# Substitutions in a nanobody directed at ClpS

The target was the bacterial ATP-dependent Clp protease adapter protein ClpS.

Target sequence: MSKEQTGRESGIGLAERKHLSPPRKYGVFLLNDDYTTMDFVVGVLTEIFLLAEEKAHAIMLLVHHEGKGLCGVYSRDVAQSKQQKVLDRARQEGHPLQCILEEM

Starting nanobody, numbered sequentially along the chain: EVQLVESGGGLVQPGGSLRLSCAASGFNFRFAWMHWVRQAPGKGLEWIGRIDNDGDTKYAPSLKSLVTISRDNSKNTLYLQMNSLRAEDTATYYCVREIFRLRGGSSFHWGQGTTVTVSS

Co-folded model of the target and the binder:
Amino acid sequence: MSKEQTGRESGIGLAERKHLSPPRKYGVFLLNDDYTTMDFVVGVLTEIFLLAEEKAHAIMLLVHHEGKGLCGVYSRDVAQSKQQKVLDRARQEGHPLQCILEEM
Amino acid sequence: EVQLVESGGGLVQPGGSLRLSCAASGFNFRFAWMHWVRQAPGKGLEWIGRIDNDGDTKYAPSLKSLVTISRDNSKNTLYLQMNSLRAEDTATYYCVREIFRLRGGSSFHWGQGTTVTVSS
């Protein structure tokens, strides 16, 4: 088992990954429903997404009026972590709030 | 937990004035819509008025010249000022938080009430 191939292919492989595409970004969205309260949504936006209260309220109104609202844009791992935190907190407090990811 | 605690009730003479307070905790008071509702002995509920999160008020027409609702967001406190009190103002007065559902419609959280008796 020679390291000769690994040396050349390691260099090429790293270069190929760095030149393929930039890291993908994901938007985290909240969806409207019939039972979740507006205050809970504002709380999620301020506490999980660290938004100012005025912006959190504005996004909550977008969810109310438009059916969904963008909470933030993150790398895949961070977006998945934010999504899971929202779903866990919603379940813990008895809200059916849905949270989805969309590639941006 | 959400709590609404009314205070300032008691016995007052006709023609007098009284200010009720409602101490709020467990929610973001700054964004809340708040109501005052009363119930005279043996009678149904009577809506007095409300104040929205911007401080805009609306009152029952029969009470508009007699009451003032205000809020102090720094103290998480709702107020009801009542003037020219009459025997018919004898009631239990409730502080009520309106809870908006995300799609629309409301539910309400009620305080325990404070009793005002107007009697000579």

All structures and binding outcomes here were computed predictions, untested by experiment.

1. The first candidate carried F100→V + L102→K + R103→N in CDR3. In the starting design, the initial reference, F100 touched target M38, L102 sat among target N32, T36, V41, M60 and V63, and R103 formed a salt bridge with target D34. Computed binding went down, and no reliable pose emerged. Putting a charge in a largely hydrophobic pocket was one plausible cause.

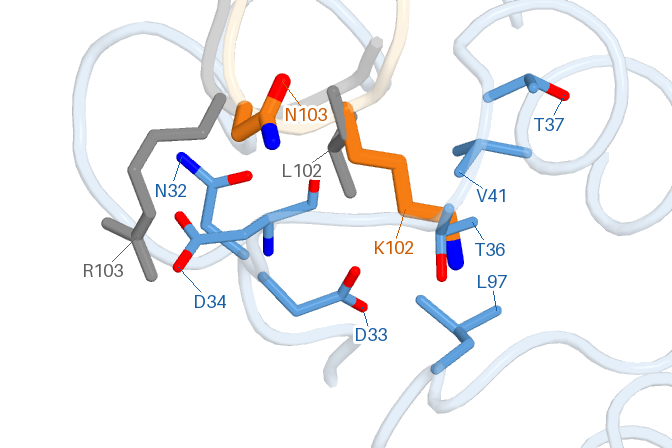
L102→K and R103→N overlaid on the reference pose near target N32, D34 and V41, with old side chains gray, new ones orange and target residues blue. Throughout, dashed lines are the polar contacts of just the one model drawn; some don't hold up in repeat predictions, and the text doesn't count them.

2. L102→F changed only the leucine in that pocket, whose backbone also hydrogen-bonded to target T36 and H64. The candidate came out far behind in the prediction. It could not be placed with confidence, perhaps because the ring, although hydrophobic, had the wrong size or shape.

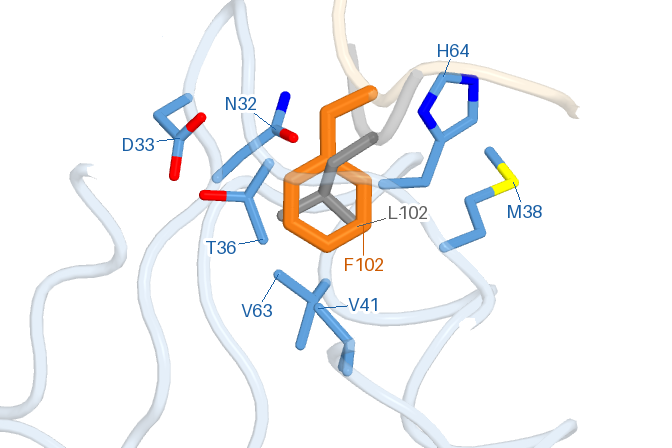
L102→F among target N32, T36, V41, V63 and H64.

3. F31→Y added a hydroxyl to a CDR1 ring that rested against target E53 and H57. The substitution was predicted to be neutral and was not kept. Tyrosine preserved both contacts, suggesting that either ring could serve, although binder L102 lost its contact with target M60.

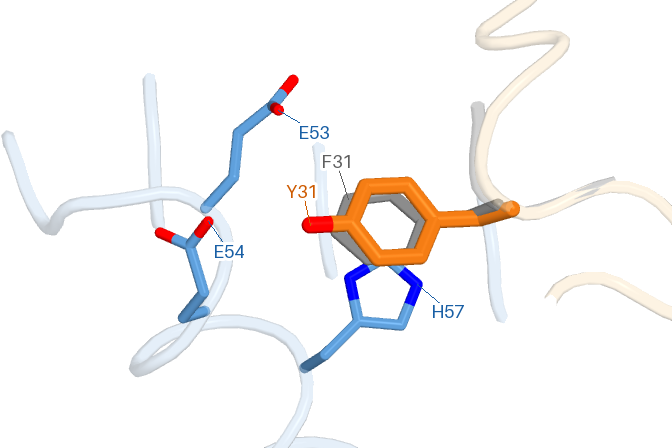
F31→Y beside target E53, E54 and H57.

4. Next came N28→K + L102→T + R103→N, replacing a CDR1 asparagine hydrogen-bonded to target E53, the pocket leucine and the arginine paired with target D34. This candidate underperformed badly in silico. Its pose was uncertain, but poorer pocket filling and the loss of arginine's charge could both have contributed.

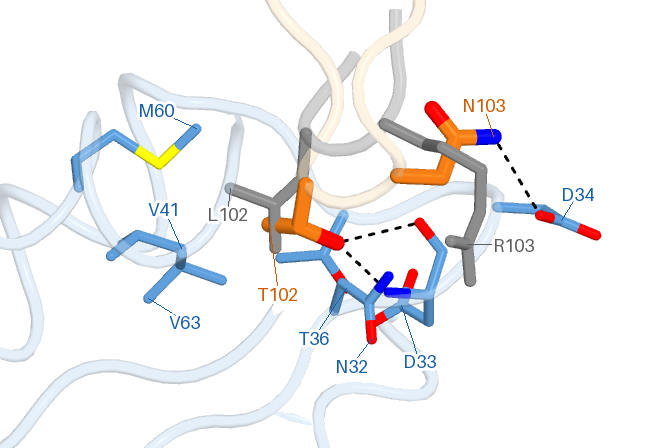
L102→T and R103→N near target D34, V41, M60 and V63.

5. R97→D reversed the charge of a CDR3 residue that formed a salt bridge with target D39. It was predicted to diminish binding. No dependable structure resulted, though repulsion between two carboxylates was a reasonable explanation.

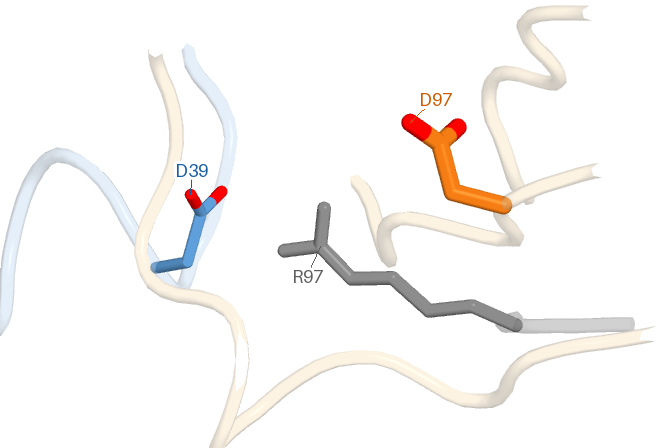
R97→D opposite target D39.

6. R30→I + F100→T + R103→L replaced the arginine paired with target E53 and E54, the ring on target M38 and the arginine lying along target N32, D33 and D34. Computed binding fell sharply, leaving no convincing pose. Removing two positive charges from an acidic site probably hurt, but their effect could not be separated from the ring's.

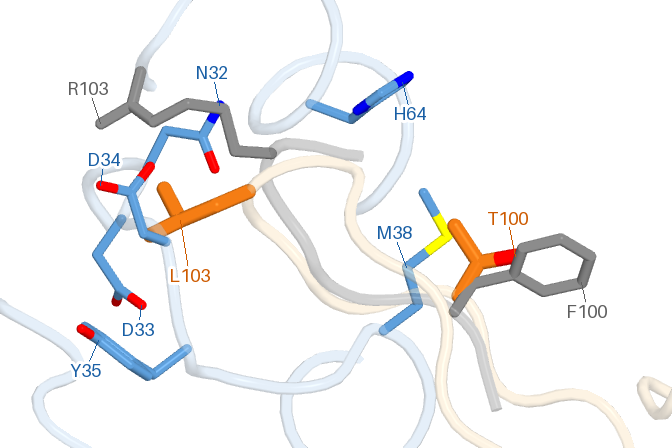
R103→L and F100→T overlaid on the reference pose near target D33, D34 and M38.

7. In N28→T + K58→D + S106→N, only the first position had a steady partner, through its hydrogen bond to target E53. The candidate came out behind in the prediction, with an unresolved pose. Loss of that bond may have mattered, as may the charge reversal in CDR2 or an indirect effect on CDR3.

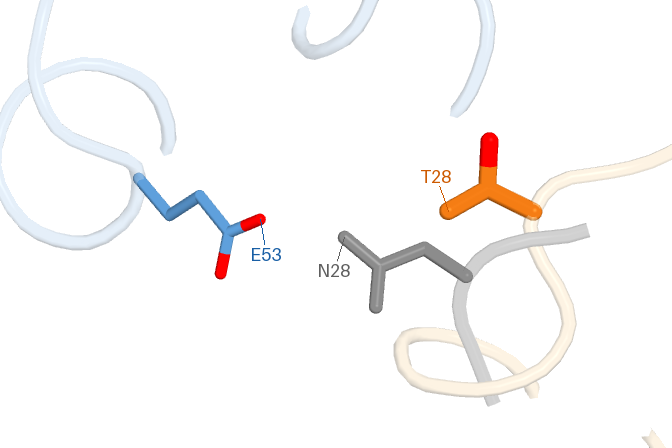
N28→T near target E53.

8. R97→K exchanged one positive side chain for another at the salt bridge with target D39. This candidate greatly outperformed the reference in silico and took its place. Lysine made the same salt bridge, so the contacts did not explain the gain. Its smaller charged group may simply have fitted the space better.

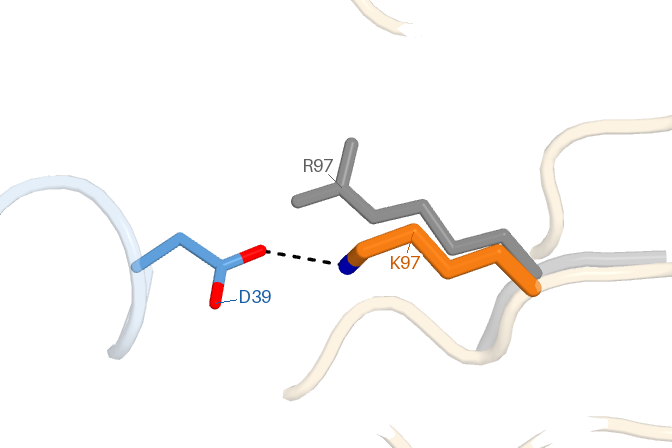
R97→K opposite target D39.

9. With K97 carried forward, F31→Q + L102→T replaced the ring on target E53 and H57 and the leucine reaching target V41 and V63. The pair was predicted to be strongly deleterious. Q31 packed only against H57. T102 retained the backbone hydrogen bonds and added a bond to the backbone of target D33, but no longer reached V41 or V63. Binder R30 also lost its salt bridge with target E54. New contacts, including those of binder R101 with target Y35 and T37, apparently could not make up for these losses.

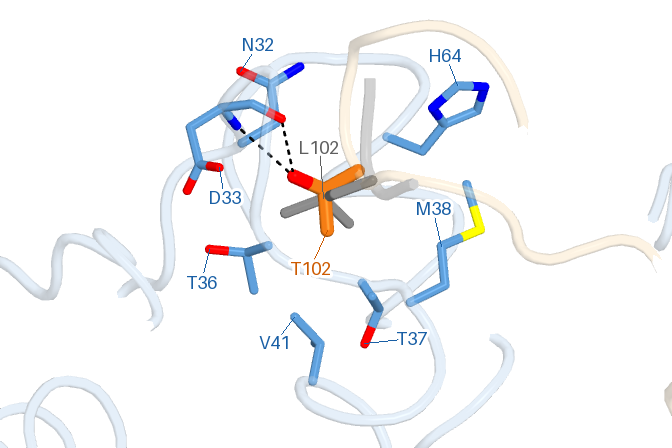
L102→T among target N32, D33, T36 and V41.

10. R101→A shortened a CDR3 arginine that only grazed the target stretch from D34 to M38. Computed binding went down. Alanine still brushed most of that stretch but not Y35, hinting that even light contact from a long side chain had some value.

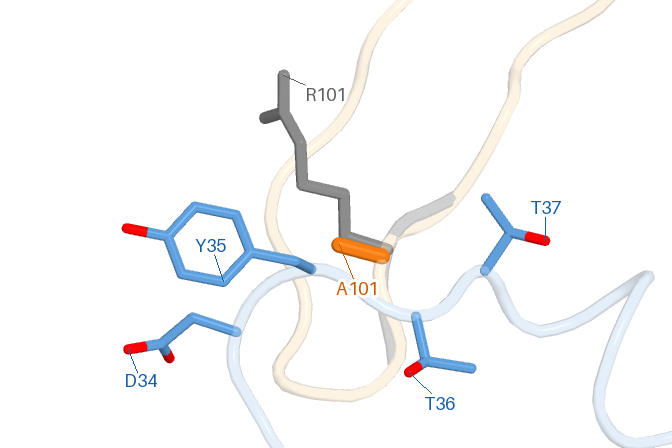
R101→A beside target D34, Y35, T36 and T37.

11. F31→S + R103→H altered the ring against target E53 and H57 and the arginine paired with target D34. The prediction put this candidate far behind, without a trustworthy pose. Serine offered little packing surface, and histidine was shorter than arginine and probably uncharged, so either could have been responsible.

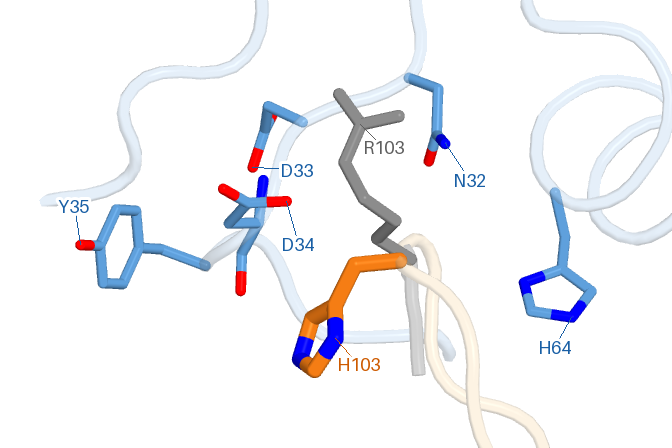
R103→H near target N32, D33 and D34.

12. R101→V + L102→D + R103→I changed three consecutive residues, which had respectively skimmed the target loop, filled the pocket and paired with target D34. Together they were predicted to diminish binding severely. No clear pose was obtained. An aspartate in a hydrophobic pocket beside acidic residues seemed especially unfavorable, though it was not tested alone.

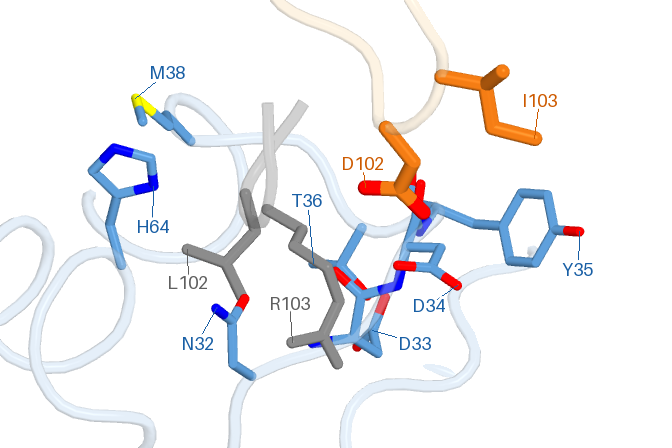
L102→D and R103→I overlaid on the reference pose near target D33, D34 and T36.

13. F100→Y modified the residue that lay against target M38 and shared a backbone hydrogen bond with it. Computed binding dropped steeply, and the complex could not be modelled reliably. The ring's surroundings may have offered neither room nor a partner for the added hydroxyl.

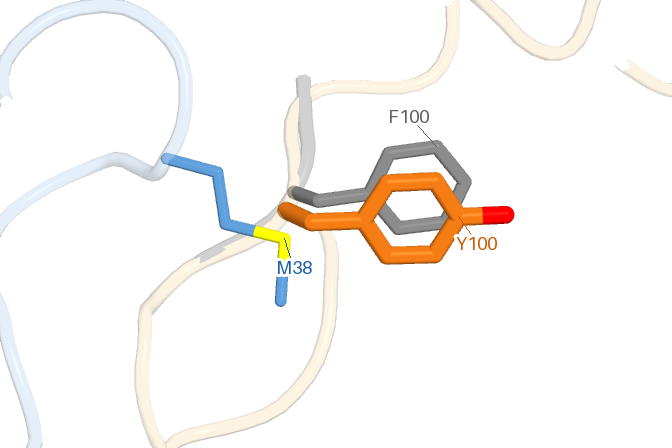
F100→Y beside target M38.

14. F31→N put a small amide in place of the ring contacting target E53 and H57. The candidate underperformed by a wide margin in silico. Asparagine hydrogen-bonded to E53, but the packing disappeared, as did the salt bridge between binder R30 and target E54. Since tyrosine had been tolerated, this position appeared to need a broad aromatic face.

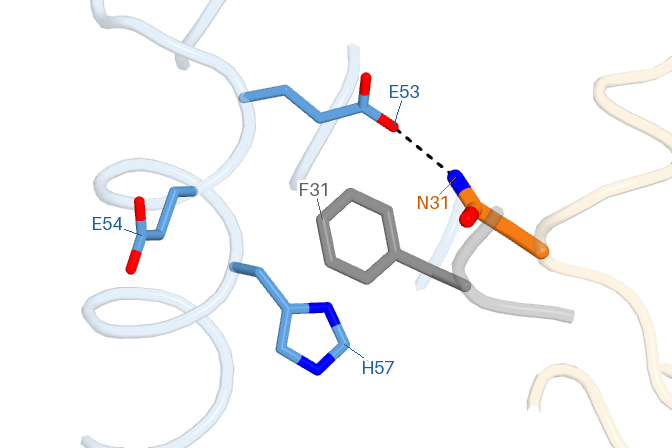
F31→N beside target E53, E54 and H57.

15. N28→Y + F31→Y + R101→Y placed tyrosines where asparagine had bonded to target E53, phenylalanine had touched target E53 and H57, and arginine had skimmed the target loop. The combination was predicted to boost binding and became the reference. Y28 packed against target V42 and E53 and hydrogen-bonded to T46, while Y101 settled on target Y35 and T37. Y31 kept the earlier ring's contacts, and binder R30 lost its salt bridge with target E54. Added packing at positions 28 and 101 was the likeliest benefit, although neither substitution was isolated.

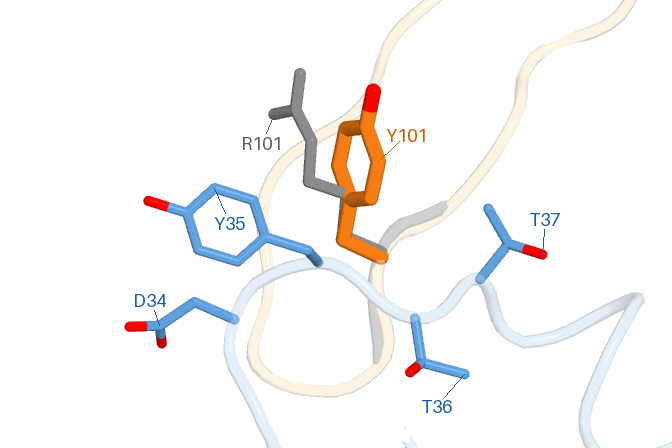
R101→Y beside target D34, Y35, T36 and T37.

16. Y28→F + Y31→F removed two hydroxyls, one from the residue bonded to target T46 and one from the ring on target E53 and H57. This candidate came out ahead in the prediction, and both substitutions were carried forward. F28 gave up the T46 bond but touched target G43 as well as V42 and E53, and F31 kept the same partners. Binder R30 gained packing against E53 and salt bridges with E53 and E54, suggesting that CDR1 as a whole sat better.

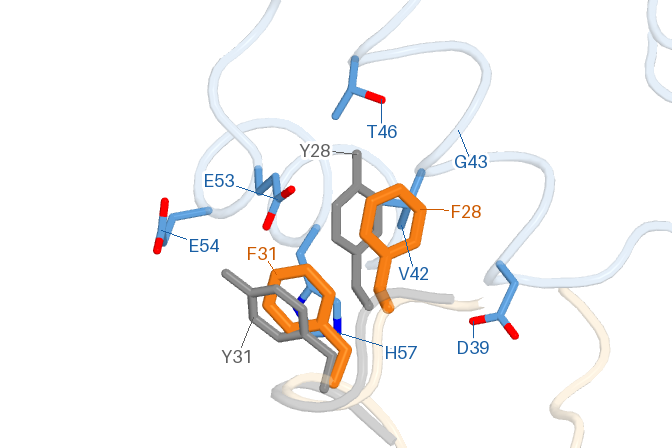
Y28→F and Y31→F near target V42, G43, T46, E53 and H57.

17. N53→D introduced a negative charge at a binder CDR2 position with no persistent target contact. Computed binding was essentially unchanged, so the reference stayed. The aspartate found no partner either. Binder R30 lost its packing and salt bridge with target E53, which suggested that those contacts were not decisive.

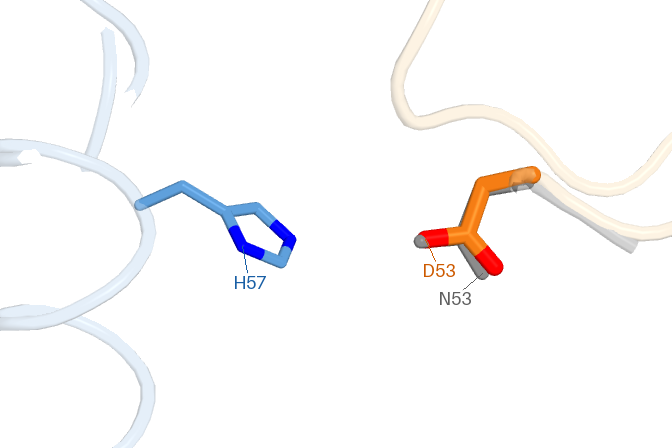
Binder N53→D shown with target H57.

18. E98→R + Y101→R reversed the charge of a CDR3 residue lacking a steady partner and replaced the ring on target Y35 and T37. The pair was predicted to be deleterious. R98 made no lasting contact, R101 packed only against Y35, and binder R30 stopped packing against target E53. Reduced coverage of the target loop was a plausible cause, but an indirect effect of R98 remained possible.

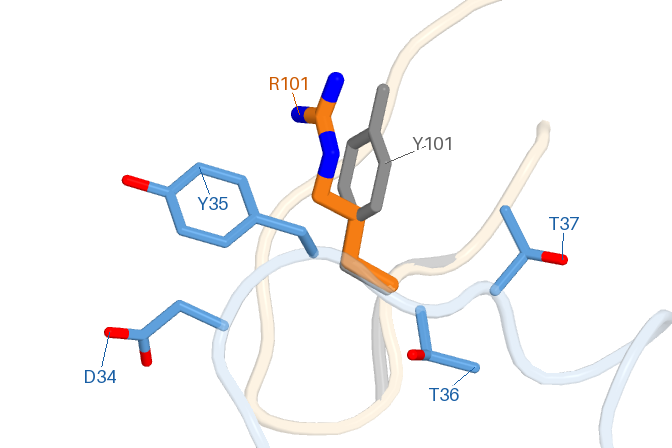
Y101→R beside target D34, Y35, T36 and T37.

The best design overall was candidate 16, which differed from the start by N28→F + R97→K + R101→Y. It far outperformed the start in silico, and its interface was predicted with confidence.

Final sequence: EVQLVESGGGLVQPGGSLRLSCAASGFFFRFAWMHWVRQAPGKGLEWIGRIDNDGDTKYAPSLKSLVTISRDNSKNTLYLQMNSLRAEDTATYYCVKEIFYLRGGSSFHWGQGTTVTVSS

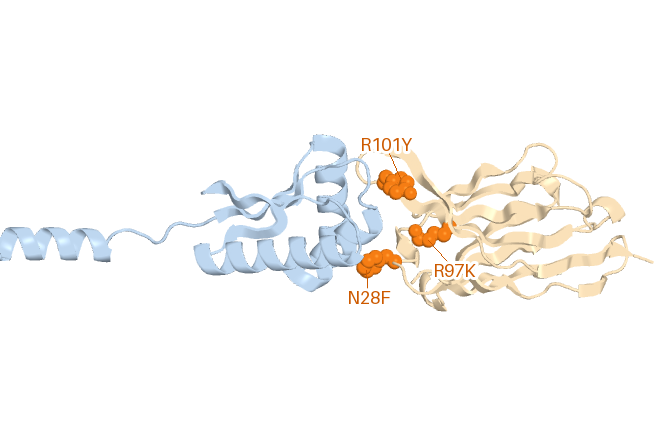
The final complex, with ClpS pale blue, the nanobody pale orange and side chains that differ from the start as orange spheres.

The predictions favored a binder whose CDR3 ran along target N32 to M38, held by backbone hydrogen bonds. Leucine at 102 filled the pocket lined by target V41, M60 and V63. Around it, I99 touched target T37, F100 lay on target M38, and tyrosine at 101 covered target Y35 and T37. Positive side chains met the target's acids: lysine, preferred over arginine, at 97 for D39, arginine at 103 for D34, and arginine at 30 for E53 and E54, although positions 30 and 103 were only changed in combinations. In CDR1, the favored design had aromatic rings at 28, against target V42 and G43, and at 31, against target E53 and H57.

The predictions argued against phenylalanine at 102, tyrosine at 100, aspartate at 97, alanine at 101 and a small polar residue at 31. Every combination that made 102 polar or charged, or removed R103, also lowered computed binding.